# A Nanobody Against a Bacteroidales SagB/ThcOx Family Dehydrogenase

A glutamate projects from a helix of this SagB/ThcOx family dehydrogenase, placing a negative charge beside a patch of leucines. Nearby strands and loops complete the site addressed by a 125-residue nanobody.

Target sequence: MIKKYRKSLMIMATLFSTLAGNAQPTALPAPEKTGGATIMEALWNRKACREFSDRSLTEQQLSNLLWAATGVNRPDEGKRTNATAVNMQEVSVYAVLPSGVCLYDHATHSLRKVANGDHRQLVAAGQDFVNDAPVSLVIVVDMGKFGDRQEMMRPMGAADAGIVAQNISLFCAATGLATVIRGTMDRKALQKLLGLKEGQEPLLNCPVGYARQH

Starting nanobody: QVQLQESGGGLVQAGGSLRLSCAASGHTLKDNPMGWFRQAPGKEREFVGAIWWNGGITSYADSVKDRFTISRDNAKNTVYLEMNNLKPEDTAVYYCAAAPENRVSVRGEEYVAYWGQGTQVTVSS

Co-folded model of the target and the binder:
């Protein structure tokens, strides 16, 4: 039995290596759906932060953050925490970490590897404080999902990115994290790094971490 | 092809500390998620902790949180488990595990591609 299973596993592993130029999903821990400040407290406290400590996020914090940004909260309908124009669901979030980049898969609440190495400088685009954040969330809109209406719907795609960014900002304010919503980034380099197709545009980013104490 | 070899196990009194090492050979595992599992006598193997492929994020079982620390030294192709404030219930065979490099973490046995041979840790009262 073990020999048969190992032989079958090697065949499957070879097939997956040949077929999977793509990363496989790795499940995140389930998001914690309780705790945090009230919505009114979060609104009172929400602000831009451009000074981060060197503290890292835990795996659970990253899971909660990604879910709050754009996770599925109505699984029977496949609908997400963020509204989108005509429920197009054209927004994706990439996490840029100190030594790697991954894509959040909202449907399975999982991560897929995109790149190894430290690429935070592409998000910072010369604003060095971004390099201090333990994670930067890059918000990508697939304008191609609007088809022939792409140019007419572009303002709505941009608004949809803003909705995700505000979810991130409010989540941070409610949970003791800090962020700022930015438009500045090396878009061309990020499009190449993330393997984005024509019509898939990085529009906003949010470095997230702990505020530096004074 | 990939071989994982644990070391550093042994007998320790409750409240003591041990450091386990897991040396990898056959491939450089710097881009692989790594983790530790353990199996006590008569029990199923259970997750202890993991370090992500990029080394920046760790996770731990609730039973060992704040007492155990995972780290990696890519120059030595080695993963460590620092175990502090050990308790008799930590007595187990500890296994090093690696997931394929196309995964982010190794939280469960279903992600494990390579297992070590195991090292015994015994915590006496």
């Amino acid at each position: 039995m073990i020999k048969k299973y190992r032989k079958s596993l090697m065949i499957m592993a070879t097939l997956f290596s040949t077929l999977a130029g793509n990363a496989q999903p790795t499940a995140l821990p389930a998001p914690e759906k309780t705790g945090g400040a009230t919505i009114m407290e979060a609104l009172w406290n929400r602000k831009a932060c451009r000074e981060f400590s060197d503290r890292s996020l835990t795996e659970q914090q990253l899971s909660n953050l990604l879910w709050a940004a754009t996770g599925v909260n109505r699984p029977d309908e496949g609908k997400r925490t963020n509204a989108t124009a005509v429920n197009m669901q054209e927004v994706s979030v990439y996490a840029v970490l100190p030594s790697g980049v991954c894509l959040y898969d909202h449907a399975t609440h999982s991560l897929r590897k995109v790149a190894n190495g430290d690429h935070r400088q592409l998000v910072a685009a010369g604003q060095d404080f971004v390099n201090d954040a333990p994670v930067s969330l890059v918000i990508v809109v697939d304008m191609g999902k609007f088809g022939d209406r792409q140019e007419m719907m572009r303002p709505m795609g941009a608004a949809d990115a803003g909705i995700v960014a505000q979810n991130i900002s409010l989540f941070c304010a409610a949970t003791g994290l800090a962020t700022v919503i930015r438009g500045t980034m090396d878009r061309k380099a990020l499009q190449k790094l993330l393997g984005l197709k024509e019509g898939q545009e990085p529009l906003l980013n949010c470095p997230v971490g702990y505020a530096r104490q004074h | 092809q990939v071989q994982l070899q644990e070391s550093g196990g042994g007998l320790v009194q409750a409240g003591g500390s041990l450091r386990l090492s897991c040396a990898a050979s056959g491939h450089t595992l710097k881009d692989n998620p790594m983790g530790w599992f353990r199996q006590a006598p008569g029990k199923e193997r259970e997750f202890v902790g993991a370090i992500w492929w990029n080394g920046g994020i760790t996770s731990y079982a609730d039973s060992v949180k704040d007492r155990f620390t995972i780290s990696r030294d890519n120059a030595k192709n080695t993963v460590y488990l620092e175990m502090n404030n050990l308790k008799p219930e930590d007595t187990a065979v500890y296994y090093c595990a690696a997931a394929p490099e196309n995964r982010v973490s190794v939280r469960g046995e279903e992600y494990v591609a390579y297992w070590g041979q195991g090292t015994q840790v015994t915590v006496s009262s």

All structures and binding effects here are computed rather than measured. Numbering is sequential along each chain, not by an antibody scheme.

At the start, the binder's CDR2 loop lays Trp52 on the leucine patch and Trp53 against target Gly100, Cys102 and Lys113. CDR3 follows the target loop from Gln24 to Pro29, and both binder loops reach the glutamate, target Glu59. Each mutant is made from, and compared with, the best design so far, the incumbent.

## 1. Serine 105 to leucine

This CDR3 swap sends predicted affinity sharply down. Binder Ser105 only grazes target Thr26 and Glu59, yet with leucine the nanobody cannot be placed reliably. The gap between those residues may be too narrow for so large a side chain.

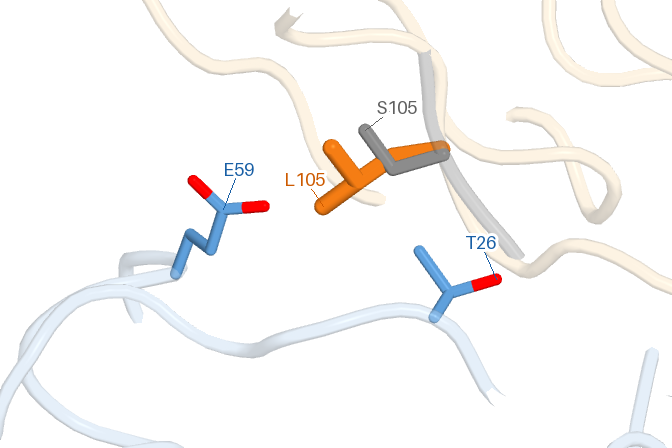
Serine 105 to leucine beside target Thr26 and Glu59, with the old side chain gray, the new one orange and target residues blue. Dashes in these pictures mark polar contacts in a single prediction; the text counts only contacts that most of the models share.

## 2. Serine 105 to threonine, arginine 107 to phenylalanine

The double mutant is predicted to bind far less strongly. Binder Arg107 rests on target Pro29 and forms a salt bridge with Glu59, whereas the mutant has no dependable pose. Phenylalanine cannot pair with a carboxylate, a plausible cause, although this comparison does not separate the swaps.

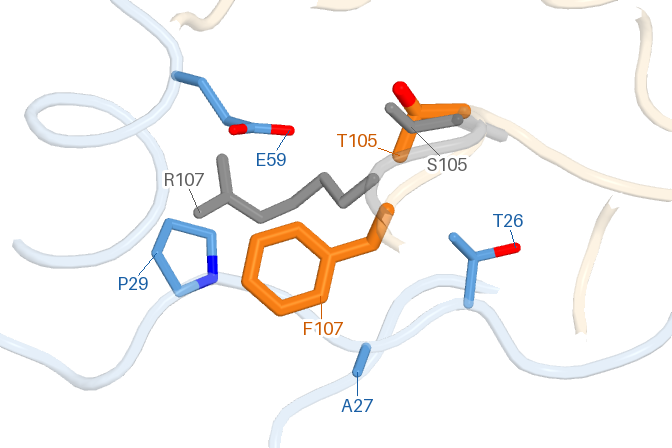
Serine 105 to threonine and arginine 107 to phenylalanine, with target Thr26, Ala27, Pro29 and Glu59.

## 3. Tyrosine 111 to arginine

Once this swap enters CDR3, the modelled interaction weakens. Binder Tyr111 lies against target Thr26 and hydrogen-bonds to the Ala27 backbone, while arginine finds no lasting partner. A rigid ring probably positions its polar group better than a flexible chain can.

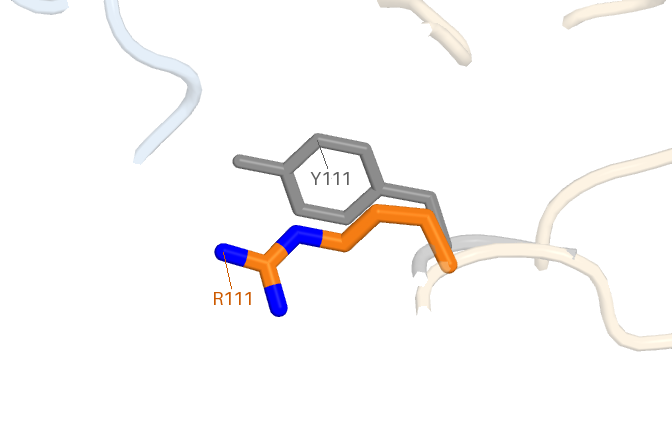
Tyrosine 111 to arginine, with no target residue near enough to draw.

## 4. Arginine 103 to histidine

Set against the incumbent, this mutant is inferior in predicted binding. Histidine keeps arginine's packing against target Gln24 but loses the hydrogen bond to the Pro25 backbone, perhaps for lack of reach. Binder Tyr111 also releases target Thr26 and Ala27, suggesting that the disturbance spreads through CDR3.

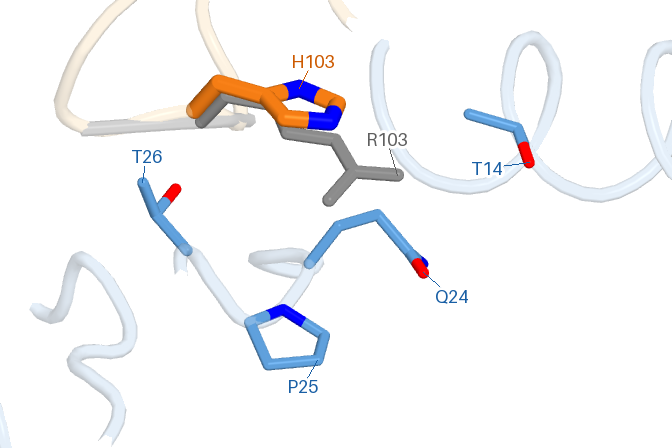
Arginine 103 to histidine, with target Gln24, Pro25 and Thr26.

## 5. Valine 104 to methionine

Under this swap, binding is expected to be strongly disfavoured. Binder Val104 nestles among target Thr26, Leu111 and Lys113, with its backbone hydrogen-bonded to Thr26. Methionine yields no trustworthy pose, possibly because its longer chain overfills a recess suited to a compact, branched residue.

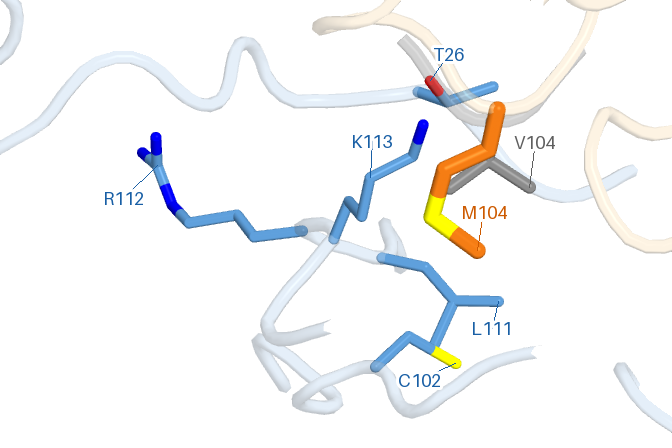
Valine 104 to methionine, with target Thr26, Cys102, Leu111 and Lys113.

## 6. Serine 105 to proline

The computed effect on binding is severely detrimental. Serine's light touch on target Thr26 and Glu59 gives way to an unresolved binding mode. Proline removes the hydroxyl and amide hydrogen and restricts the backbone, which may distort the loop beside binder Val104.

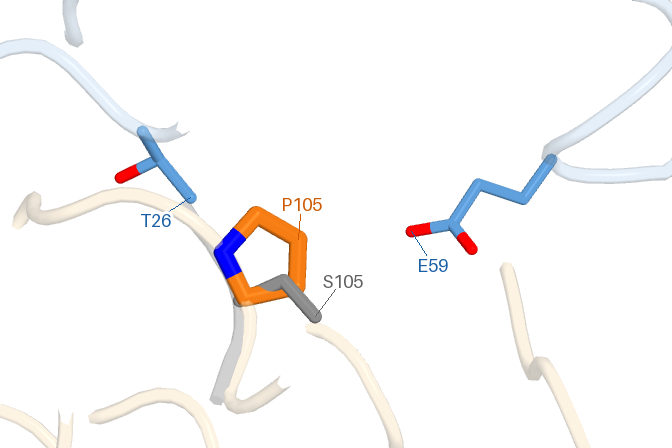
Serine 105 to proline, overlaid on the earlier pose beside target Thr26 and Glu59.

## 7. Tryptophan 53 to phenylalanine

Predicted affinity goes up, and this CDR2 mutant becomes the incumbent. Phenylalanine keeps the packing against target Gly100, Cys102 and Lys113 and adds Ser99, while giving up tryptophan's hydrogen bond to Asn116.

Elsewhere, binder Trp52 leaves target Leu28, binder Tyr111 stops leaning on target Thr26, and binder Asn54 loses its backbone hydrogen bond to target Ser99. The smaller ring may sit more comfortably here, but the contacts alone do not explain the gain.

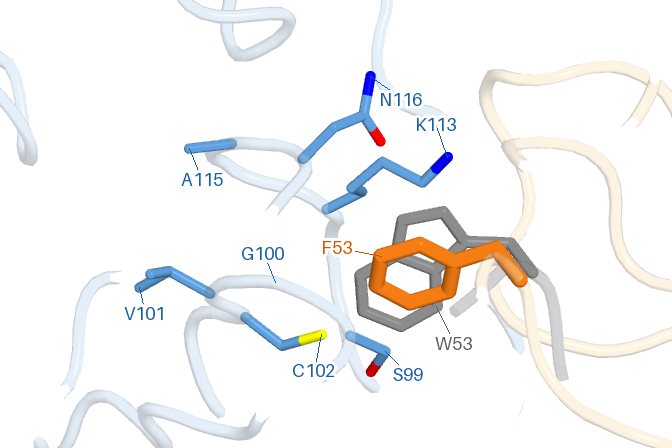
Tryptophan 53 to phenylalanine, with target Ser99, Gly100, Cys102, Lys113 and Asn116.

## 8. Phenylalanine 53 to alanine, serine 105 to glutamate

This mutant is expected to bind much less strongly, and it has no reliable pose. Alanine removes the ring covering target Ser99, Gly100, Cys102 and Lys113, while glutamate brings a negative charge near target Glu59. Lost packing, repulsion or both could be responsible.

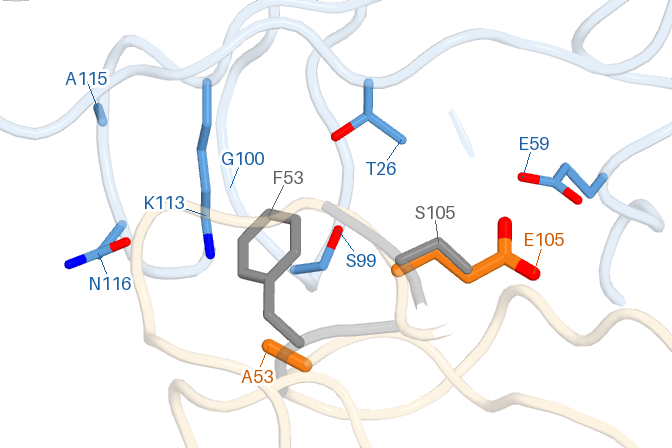
Phenylalanine 53 to alanine and serine 105 to glutamate, with target Thr26, Glu59, Ser99, Gly100 and Lys113.

## 9. Glutamate 101 to leucine, arginine 107 to serine

Once both CDR3 swaps are introduced, the predicted interaction weakens greatly. In the incumbent, the Glu101 backbone hydrogen-bonds to target Lys113, and binder Arg107 engages target Ala27, Pro29 and Glu59. The mutant settles into no clear arrangement. Leucine could in principle keep a backbone bond, whereas serine cannot keep a salt bridge, but neither swap is tested alone.

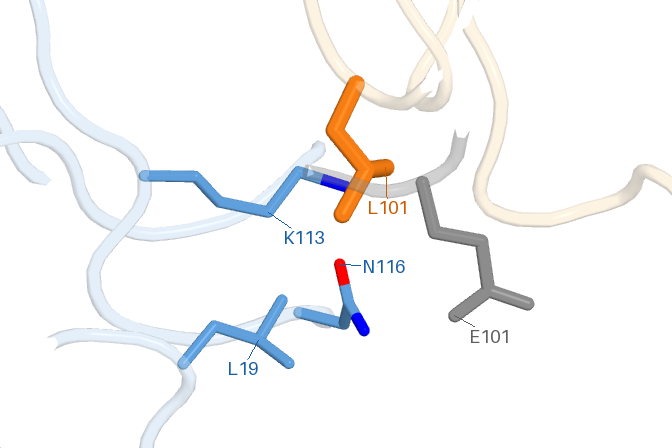
Glutamate 101 to leucine, overlaid on the earlier pose beside target Leu19, Lys113 and Asn116.

## 10. Arginine 107 to asparagine

Compared with the incumbent, this mutant shows poorer computed binding. Asparagine preserves the hydrogen bond to the target's Ala27 backbone but loses Pro29 and the Glu59 salt bridge. Binder Arg103 also slips off target Gln24. A short, neutral amide appears to do only part of arginine's job.

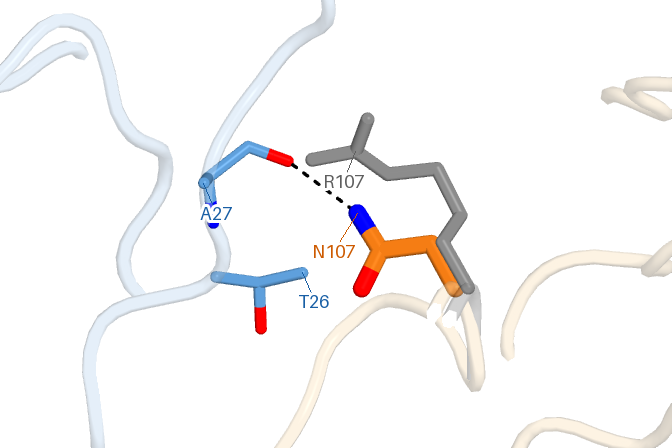
Arginine 107 to asparagine, with target Thr26 and Ala27.

## 11. Asparagine 54 to phenylalanine

With this CDR2 swap, association is predicted to be heavily disfavoured. Binder Asn54 touches target Ser99 and hydrogen-bonds to its backbone. Phenylalanine still touches Ser99, bonds to it through its own backbone and reaches target Leu97, while binder Trp52 regains target Leu28.

These contacts do not account for so large a loss, though removing asparagine's side-chain bond may contribute. Added hydrophobic contact need not improve a design.

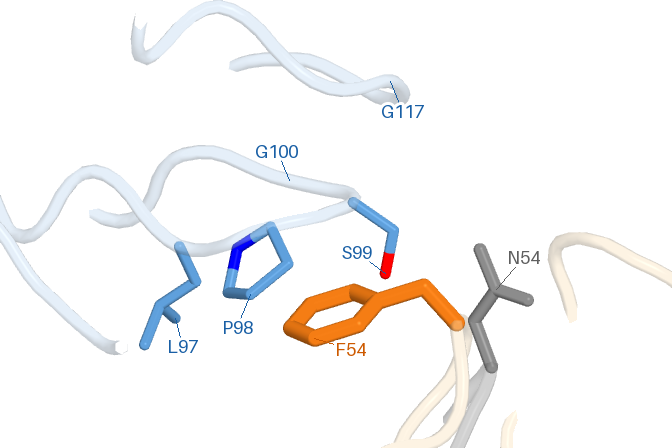
Asparagine 54 to phenylalanine, with target Leu97, Pro98 and Ser99.

## 12. Phenylalanine 53 to tyrosine, glutamate 101 to glutamine

The pair's effect on modelled binding is detrimental. The pose shifts, and the binder's ring at 53 trades target Cys102 for Asn116. Binder Gln101 retains the backbone bond to target Lys113, and binder Tyr111 returns to target Thr26. Either the added hydroxyl or the removed charge could underlie the decline.

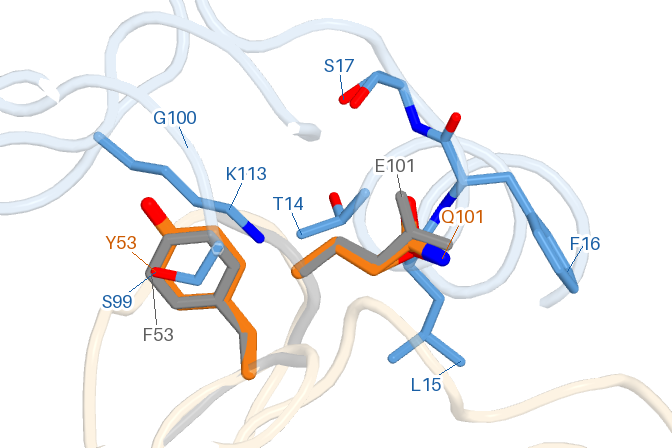
Phenylalanine 53 to tyrosine and glutamate 101 to glutamine, with target Phe16, Ser99, Gly100 and Lys113.

## 13. Asparagine 102 to aspartate

Predicted affinity rises, and Asp102 joins Phe53 in the incumbent. Asparagine hydrogen-bonds to the target backbone at Asn22 and Gln24 and lies against Gln24. Aspartate loses both bonds but rests on target Ala23 as well as Gln24. The side chains are nearly the same shape, so charge or a subtle reseating of CDR3 may matter, but the contacts leave the cause open.

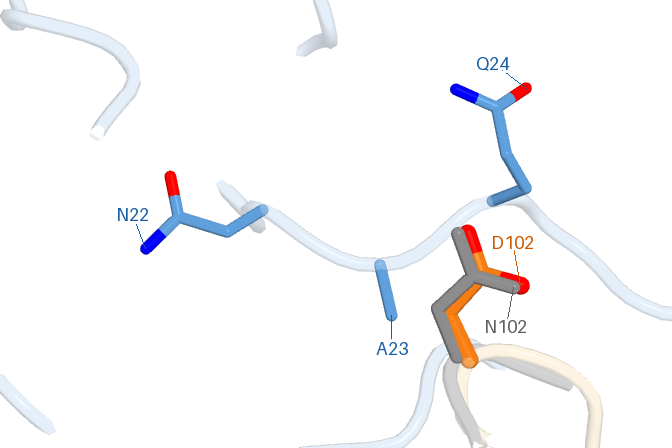
Asparagine 102 to aspartate, with target Asn22, Ala23 and Gln24.

## 14. Arginine 107 to asparagine, in the Asp102 background

This mutant is predicted to bind far less strongly. Binder Arg107 now has the salt bridge to target Glu59 as its only steady contact. Asparagine exchanges it for a hydrogen bond to the target's Ala27 backbone, and binder Trp52 picks up target Leu97. Neither gain compensates, which supports the inference that the charge pair is arginine's main contribution.

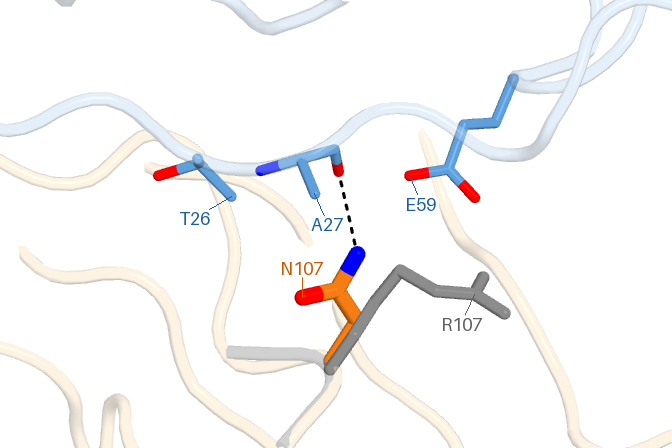
Arginine 107 to asparagine, with target Thr26, Ala27 and Glu59.

## 15. Arginine 103 to tyrosine

Once tyrosine is introduced, the computed interaction weakens. Like histidine, it stays against target Gln24 but lacks arginine's hydrogen bond to the Pro25 backbone. Binder Asp102 also loses target Ala23. Both results suggest that this position favours a long, positively charged donor over a ring.

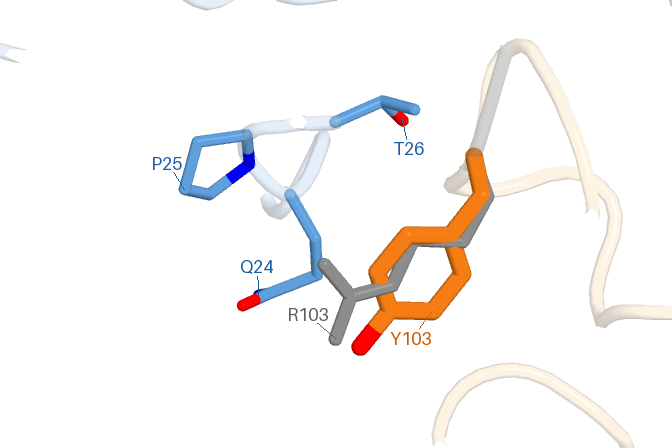
Arginine 103 to tyrosine, with target Gln24, Pro25 and Thr26.

## 16. Serine 105 to threonine, valine 106 to isoleucine

Set against the incumbent, this mutant is superior in predicted binding, and both swaps are kept. Threonine packs against target Thr26, which serine only brushes, while neither residue at binder position 106 holds a target contact. Binder Glu101 and Asp102 gain hydrogen bonds to target Asn116 and the Gln24 backbone respectively, and binder Arg107 settles against target Ala27.

Threonine's extra methyl may fill a gap too small for leucine, though isoleucine could help by shaping the loop, so the credit cannot be divided. Threonine's acceptability here also casts suspicion on the phenylalanine in mutant 2.

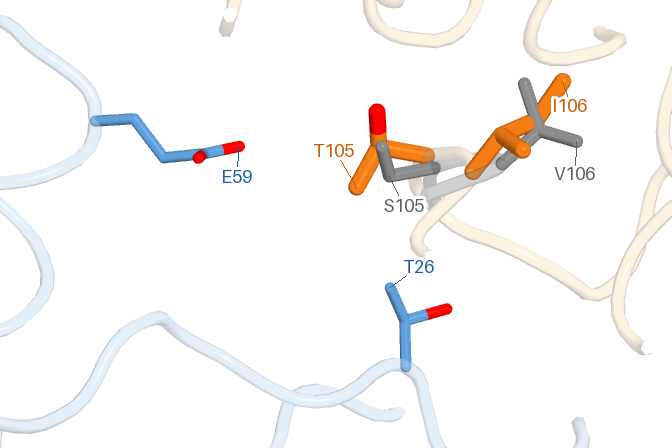
Serine 105 to threonine and valine 106 to isoleucine, with target Thr26 and Glu59.

## 17. Glycine 55 to glutamate, tyrosine 111 to proline

Under these swaps, binding is expected to be strongly disfavoured. Binder Gly55 in CDR2 skims target Ser99, and binder Tyr111 holds target Thr26 and Ala27, but neither replacement makes a stable contact. Binder Glu101 loses its bond to target Asn116 and binder Asp102 releases target Gln24, although binder Trp52 recovers target Leu28. Proline may unsettle CDR3, but the glutamate could share responsibility.

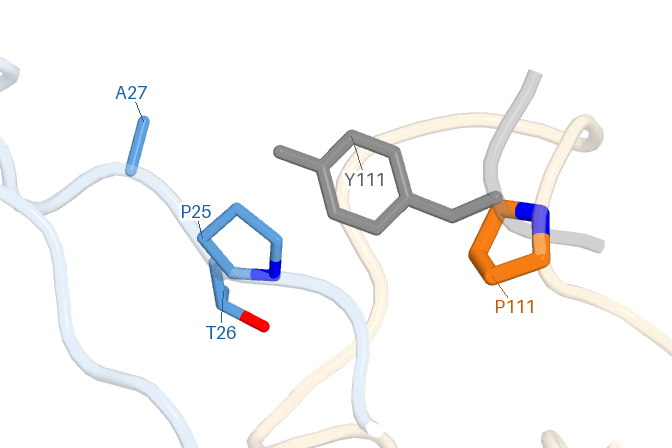
Tyrosine 111 to proline, with target Pro25, Thr26 and Ala27.

## The resulting design

The best design is mutant 16, which has a confidently modelled interface and is predicted to bind far better than the start. It carries tryptophan 53 to phenylalanine, asparagine 102 to aspartate, serine 105 to threonine and valine 106 to isoleucine.

Final sequence: QVQLQESGGGLVQAGGSLRLSCAASGHTLKDNPMGWFRQAPGKEREFVGAIWFNGGITSYADSVKDRFTISRDNAKNTVYLEMNNLKPEDTAVYYCAAAPEDRVTIRGEEYVAYWGQGTQVTVSS

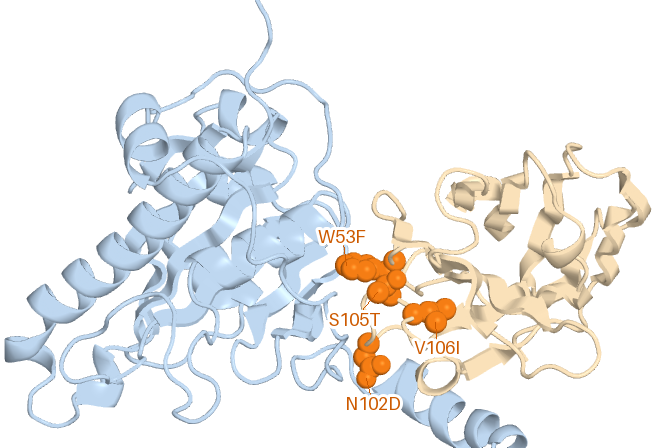
The final complex, with the target pale blue, the binder pale orange and side chains that differ from the start as orange spheres.

## What this target wants from a binder

Around target Glu59, the predictions favour a long, positive partner, binder Arg107. Binder Trp52, never varied, also bonds to that glutamate while covering target Leu62 and Leu111. Beside it, binder position 53 does best with a plain phenyl ring against target Ser99, Gly100, Cys102 and Lys113, and position 54 with small, polar asparagine.

Along the target loop from Ala23 to Ala27, they favour a CDR3 that combines close fit with hydrogen bonds to the target backbone. Binder Asp102, Arg103 and Tyr111 bond to target Gln24, Pro25 and Ala27 respectively, with Asp102 also reaching target Thr18. The binder's compact, branched Val104 and Thr105, the latter adopted together with Ile106, fit against target Thr26.

The predictions argue against removing the binder's charge at 107, placing rings at 54 or 103, lengthening 104 to methionine, putting leucine or proline at 105, or replacing Tyr111. The gains come from conservative swaps, suggesting that this site favours fine adjustment of shape and charge over added bulk.